Interviewer: The target is a DUF86 domain-containing protein from Bradyrhizobium.

Target sequence: MPSDRIDGTLRDILHHIDLAAEFAGTADRQAFAADLRAVYAVTRCLEIISEASRRLPEKLKERHPAIAWRQMAAAGNVYRHNYEDVAAHLVWETVQQALPALRAVVEEEIARLQS

Starting minibinder: QTMLEMLLEELQKGPKSKGAALMIFIYLGMNYIGNMSPAVAELFRRLEAAVDSDEDEVSEEEHQKNIALLEIVVEENRARRAAEAAQ

Predicted structure:
């Protein structure tokens, strides 16, 4: 019931973190921002992650205060604006600077549900 | 050119839309949570209020305050990076 929904949400987040990293590849920030296909693919992953994070319970989020949950939830609005250069750079920064920590939290919480 | 410098340039072009405020809010949350100077903390508070608001734009007064605060944050970041490079 609720734990099945939470597990599904966590696995959706995990899957799209891994896809975002794959789509960003090894490009530096400038190369990524110039690669419109990569920018669109990663942006969609971040939109999915953003929406899924809003469905996570507050008690889960309270266990992990180092994650910027409010910013993550708000990020969907950025991705609906047609900002070519600055937004693409922010997307790259998110993949590099924020997603690894989120991935660790998601794996921890999946394991928590298994035990 | 750092992400903060790019964000400052975007604000200085004159947009008052919540899009720019939201980008800065996201960046500060990701990079400064748990390590906020007075300027970062004040800018964060103002941007959080703007993001939570039903308004699509910030006032000209708020826009100018945001620029002034972000200029301080950019300068703080430049000083930190210069200190790290000297080590």
């Amino acid at each position: 019931m609720p734990s099945d929904r939470i597990d599904g949400t966590l696995r959706d987040i995990l899957h799209h973190i891994d896809l975002a990293a794959e789509f960003a590849g090894t490009a530096d920030r400038q190369a990524f921002a110039a690669d419109l296909r990569a920018v669109y693919a990663v942006t969609r992953c971040l939109e999915i992650i953003s929406e899924a994070s809003r469905r996570l319970p507050e008690k889960l989020k309270e266990r992990h205060p180092a994650i910027a949950w409010r910013q993550m939830a708000a990020a969907g609005n950025v991705y609906r604006h047609n900002y070519e250069d600055v937004a693409a750079h922010l997307v790259w920064e998110t993949v590099q600077q924020a997603l690894p920590a989120l991935r660790a939290v998601v794996e921890e919480e999946i394991a928590r549900l298994q035990s | 050119q750092t992400m903060l410098e790019m964000l400052l340039e975007e604000l200085q072009k004159g947009p008052k839309s919540k899009g720019a405020a939201l980008m800065i809010f996201i960046y500060l949350g990701m990079n400064y949570i748990g390590n906020m100077s007075p300027a970062v903390a004040e800018l964060f508070r103002r941007l959080e209020a703007a993001v939570d608001s039903d308004e699509d734009e910030v006032s000209e007064e708020e826009h100018q305050k945001n620029i002034a605060l972000l200029e301080i944050v950019v300068e703080e970041n430049r000083a930190r990076r210069a200190a790290e490079a000297a080590q």

Designer: The structures and binding effects, however plausible, are computed rather than measured.

Interviewer: Does swapping the binder's I to F at position 26, G to H at 29, M to Q at 30 and F to G at 44 make it less effective?

Designer: Yes, far less, in the prediction. Binder I26 originally rests against target A75, V78 and L90, M30 against T94 and A98, and F44 against Q71. The mutant has no reliable bound arrangement, and no single swap can be blamed.

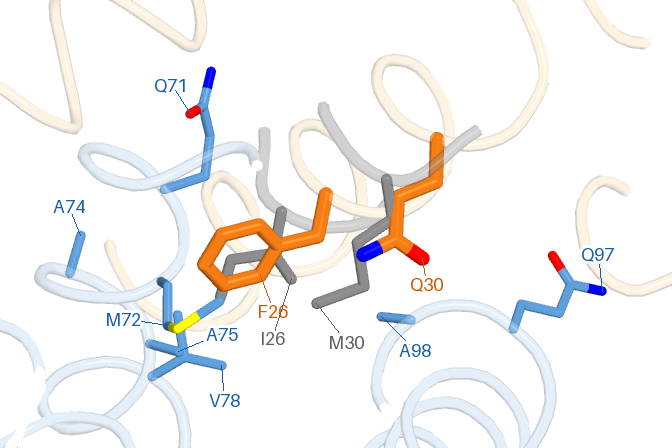
I to F at 26 and M to Q at 30, old side chains gray and new orange, with target A75, V78 and A98 in blue. Throughout, dashed lines are the polar contacts of just the one model drawn; a bond that most other predictions lack is treated as absent in the text.

Interviewer: Is Q to D at position 1, G to S at 29, I to W at 33 and V to W at 51 an upgrade?

Designer: No, a large predicted downgrade. Of the original four, only Q1 makes a firm contact, a backbone hydrogen bond to target R29. The mutant cannot be placed confidently; two bulky tryptophans may be hard to accommodate.

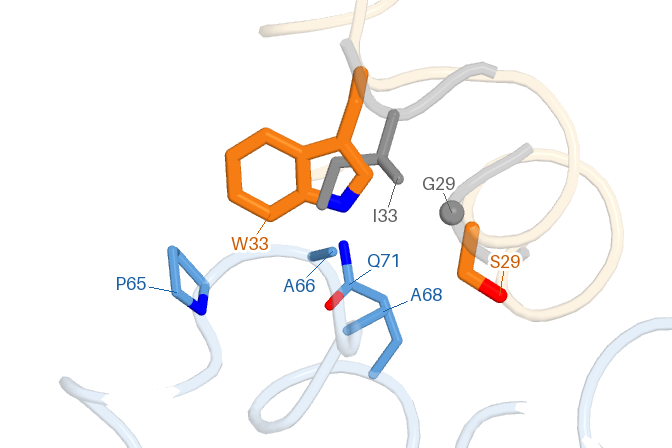
I to W at 33 and G to S at 29, with target P65, A66, A68 and Q71.

Interviewer: Does the mutant with L to D at position 7, E to P at 10, L to I at 22 and F to L at 44 lose affinity?

Designer: Yes, predicted affinity plunges, and no clear binding mode remains. Binder E10, L22 and F44 normally meet target V86, V78 and Q71, respectively. Proline may also disrupt the binder's first helix.

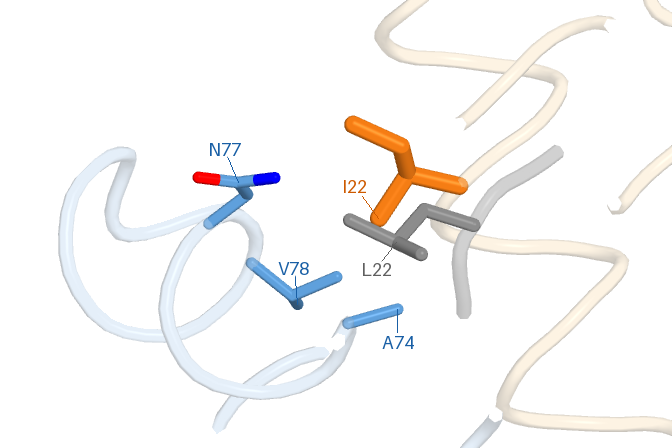
L to I at 22, with target A74, N77 and V78.

Interviewer: Which binds more tightly, the running best or the mutant with E to K at position 10 and Y to I at 27?

Designer: The running best, as modelled. Binder K10 gains a salt bridge to target D85, but I27 hardly reaches target L90, where tyrosine sits snugly. That loss, with binder Q1's lost hydrogen bond, may outweigh the gain.

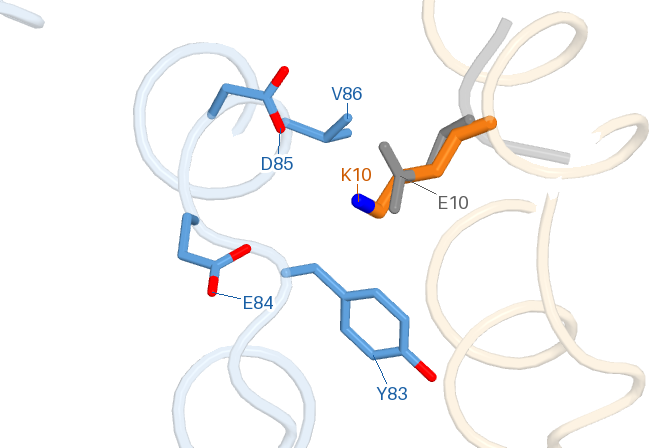
E to K at 10, with target D85 and V86.

Interviewer: Do L to Y at position 22 and F to D at 25 make binding less effective?

Designer: Yes, predicted binding is far weaker, with no dependable placement. In the second helix, binder L22 originally covers target V78, and F25 covers Q71. Aspartate puts charge where a ring provides packing, which plausibly hurts.

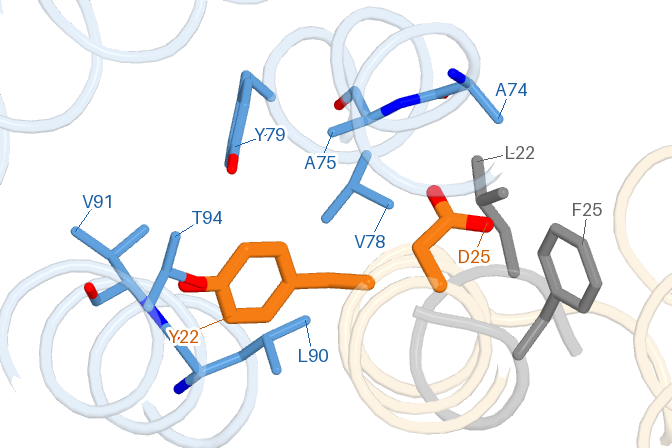
L to Y at 22 and F to D at 25, overlaid on the earlier design's pose, with target A75, V78 and L90.

Interviewer: Is Q to Y at position 1 with D to K at 52 an upgrade?

Designer: No, a steep computed downgrade, without a convincing complex. Binder D52 normally forms a salt bridge with target R70, which lysine could repel, though the swap at position 1 may contribute.

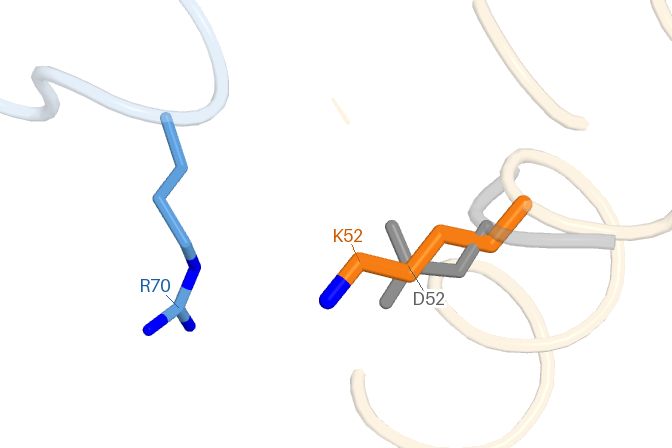
D to K at 52, with target R70.

Interviewer: Do S to D at position 17 and A to M at 20 cost affinity?

Designer: No, predicted affinity rises greatly, making this the running best. Neither old residue holds the target steadily. Now both lie against target Y83, and binder D17 hydrogen bonds to it. Tyrosine's ring and hydroxyl probably suit this pairing of nonpolar and polar partners.

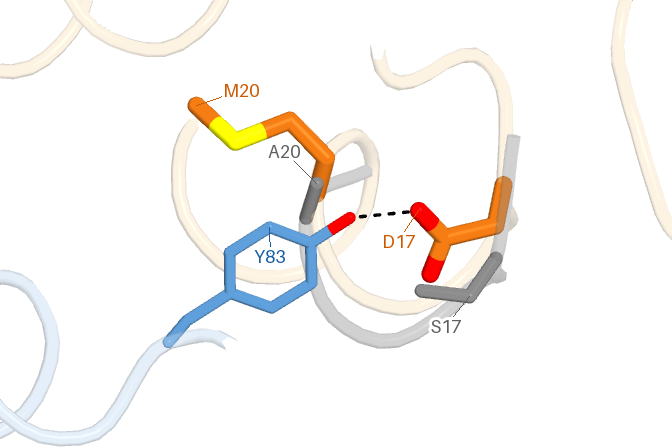
S to D at 17 and A to M at 20, with target Y83.

Interviewer: Compare E to Q at position 10 plus M to N at 30 with that running best. Which binds more tightly?

Designer: The running best is expected to. Binder position 10 keeps its contacts. Binder N30 hydrogen bonds to target T94 but gives up methionine's reach to target Q71 and M72, possibly a cost in this design.

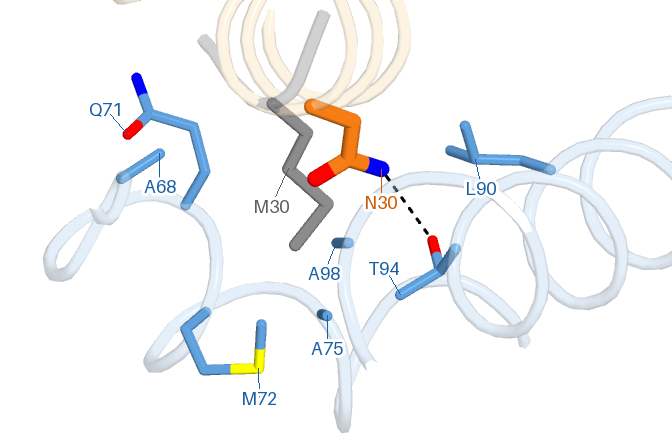
M to N at 30, with target Q71, M72, T94 and A98.

Interviewer: Is the binder less effective with D to E at position 17, F to I at 25, N to M at 31 and D to Q at 52?

Designer: Yes, much less, as computed. Target R70 loses both the packing from binder position 25 and the salt bridge from 52. Binder E17 keeps only the hydrogen bond to target Y83, and M31's new contact with target Q97 apparently cannot compensate.

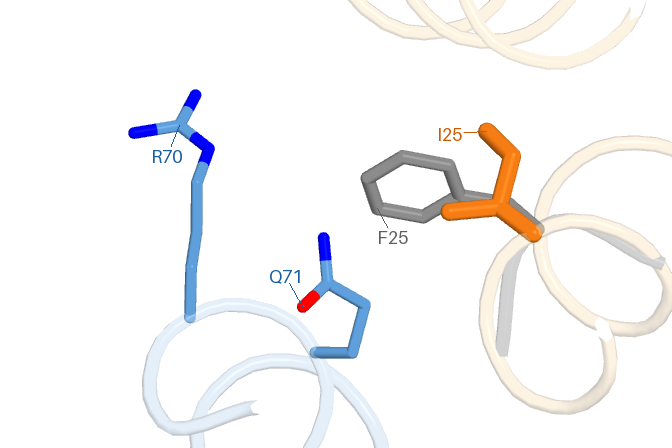
F to I at 25, with target R70 and Q71.

Interviewer: Is M to Q at position 3 with M to L at 20 an upgrade?

Designer: No, a major predicted downgrade. Binder Q3 trades contact with target E93 for a hydrogen bond to target R29, while L20 still meets target Y83. These modest changes don't explain so large a drop.

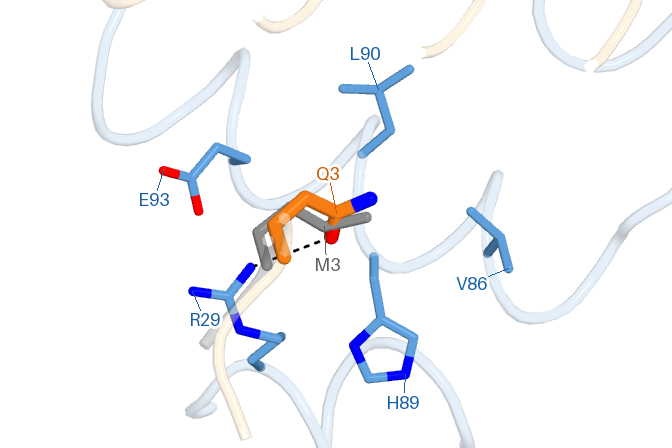
M to Q at 3, with target R29, H89, L90 and E93.

Interviewer: Does the mutant with P to A at position 15 and G to E at 19 lose affinity?

Designer: No, it gains predicted affinity, and both swaps carry forward. Binder A15 stays against target Y83, while E19 reaches target H81 and Y83. Freeing the loop from proline could help, but neither swap is tested alone.

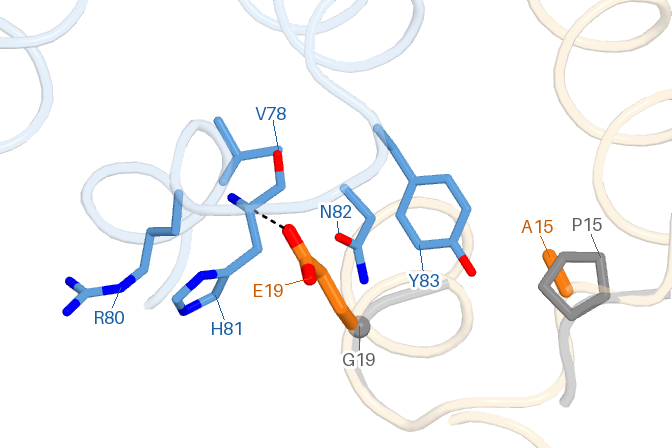
G to E at 19 and P to A at 15, with target H81 and Y83.

Interviewer: Which holds tighter, the running best or F to N at position 25 with G to F at 29?

Designer: The running best, by a wide predicted margin. Binder N25 hydrogen bonds to target Q71 but abandons R70. Binder F29 meets target I67, A68 and Q71, yet may crowd binder M30, which loses target Q71 and M72.

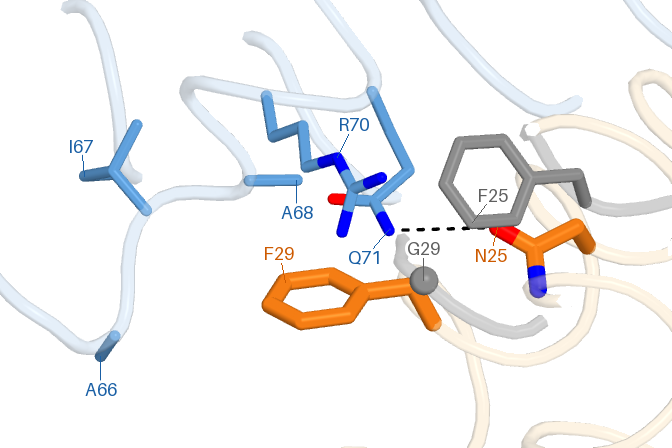
G to F at 29 and F to N at 25, with target I67, A68, R70 and Q71.

Interviewer: Do M to L at position 6 and E to G at 19 make the binder less effective?

Designer: No, about equally effective in the prediction, so the running best stays. Binder L6 keeps target H89 but loses V86, and G19 only grazes target H81. The glutamate's contacts seem dispensable.

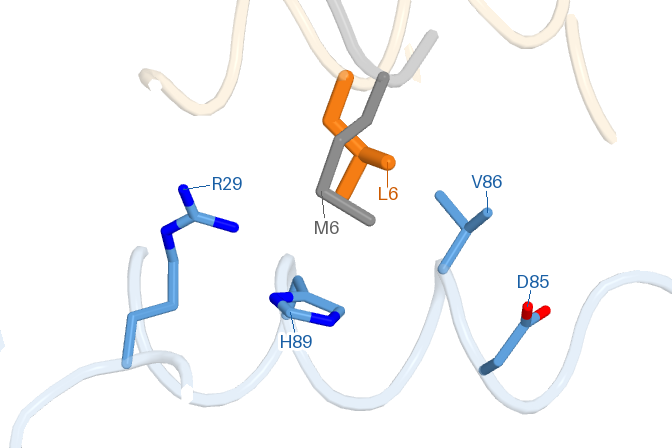
M to L at 6, with target V86 and H89.

Interviewer: Is L to F at position 7, F to W at 25, M to F at 30 and E to D at 48 an upgrade?

Designer: Yes, a predicted upgrade, and all four carry forward. Binder F7 settles against target V86, and binder F30 adds target A68 and A75 to methionine's contacts. Binder W25 still covers target R70 and Q71, while binder D48 keeps the salt bridge to R70. Broader aromatic packing probably helps, though no single swap can take the credit.

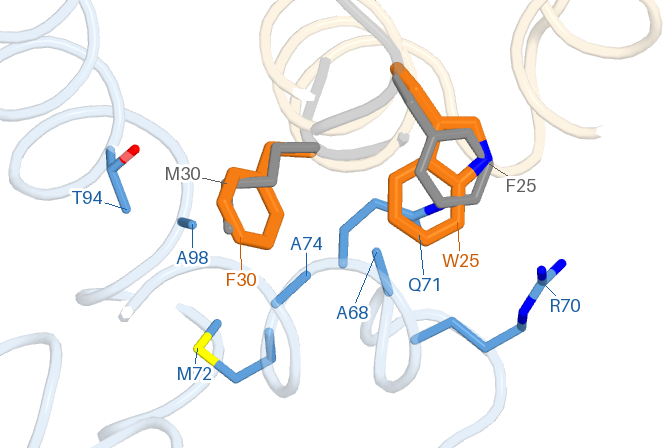
M to F at 30 and F to W at 25, with target A68, R70, Q71, M72, T94 and A98.

Interviewer: Does the mutant with E to R at position 19 and M to D at 20 lose affinity?

Designer: Yes, modelled affinity falls sharply. Binder R19 loses glutamate's hydrogen bonds to target N82, and binder positions 15, 17, 19 and 20 all let go of target Y83. A short, charged aspartate probably replaces methionine poorly against that ring.

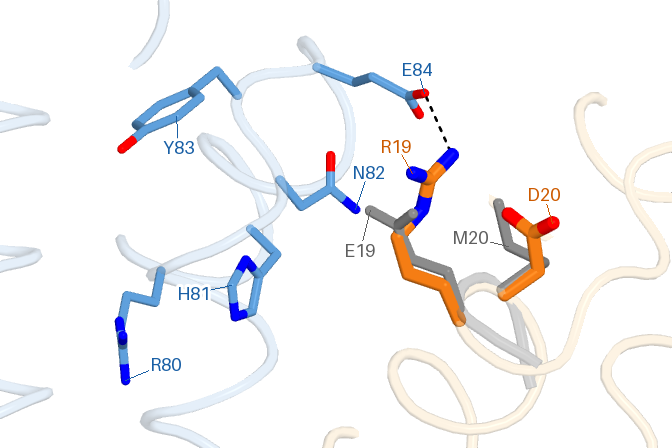
E to R at 19 and M to D at 20, with target R80, N82 and Y83.

Interviewer: Compare E to G at position 19 plus F to N at 30 with the running best. Which binds more tightly?

Designer: Neither; their predictions look equivalent, so the running best stays. Binder G19 merely brushes target H81, and binder N30 retains only target A98. The contacts don't explain why such losses are tolerated.

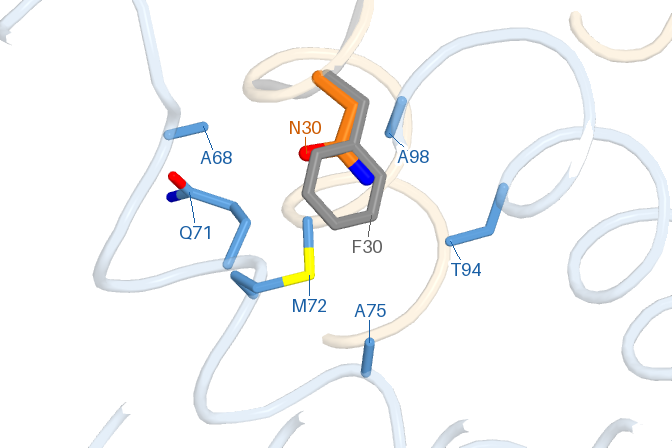
F to N at 30, with target A68, Q71, M72, A75, T94 and A98.

Interviewer: Which design is best overall?

Designer: The one carrying F7, A15, D17, E19, M20, W25, F30 and D48, predicted to bind far better than the start, with a confidently modelled interface.

Final sequence: QTMLEMFLEELQKGAKDKEMALMIWIYLGFNYIGNMSPAVAELFRRLDAAVDSDEDEVSEEEHQKNIALLEIVVEENRARRAAEAAQ

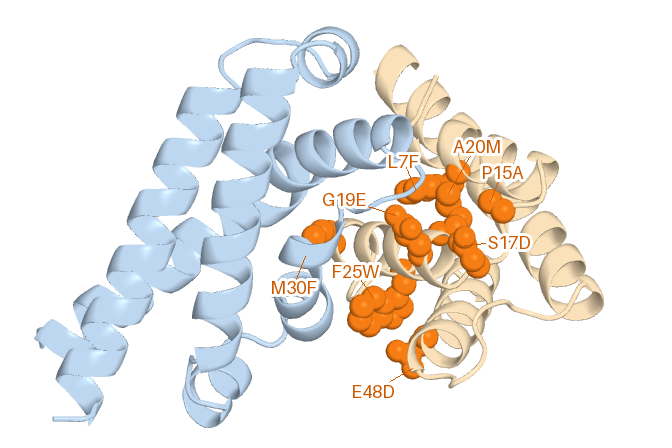
The final complex, target pale blue and binder pale orange, with side chains that differ from the start as orange spheres.

Interviewer: What does this target want from a binder?

Designer: The predictions favor surrounding target Y83 with a hydrogen-bonding aspartate at binder position 17, methionine at 20 and alanine at 15. Around target R70 and Q71, they favor an aromatic ring at binder position 25 and acidic side chains at 48 and 52. Largely nonpolar side chains at binder positions 3, 7, 23 and 27 cover the patch around target V86 and L90.

Phenylalanine at binder position 30 and glutamate at 19 make many contacts, but neither appears essential. Swaps to avoid, judged only in combinations, include removing the ring at 25 or 27, replacing the acid at 52, putting charge at 20, enlarging the glycine at 29 and placing proline in the first helix.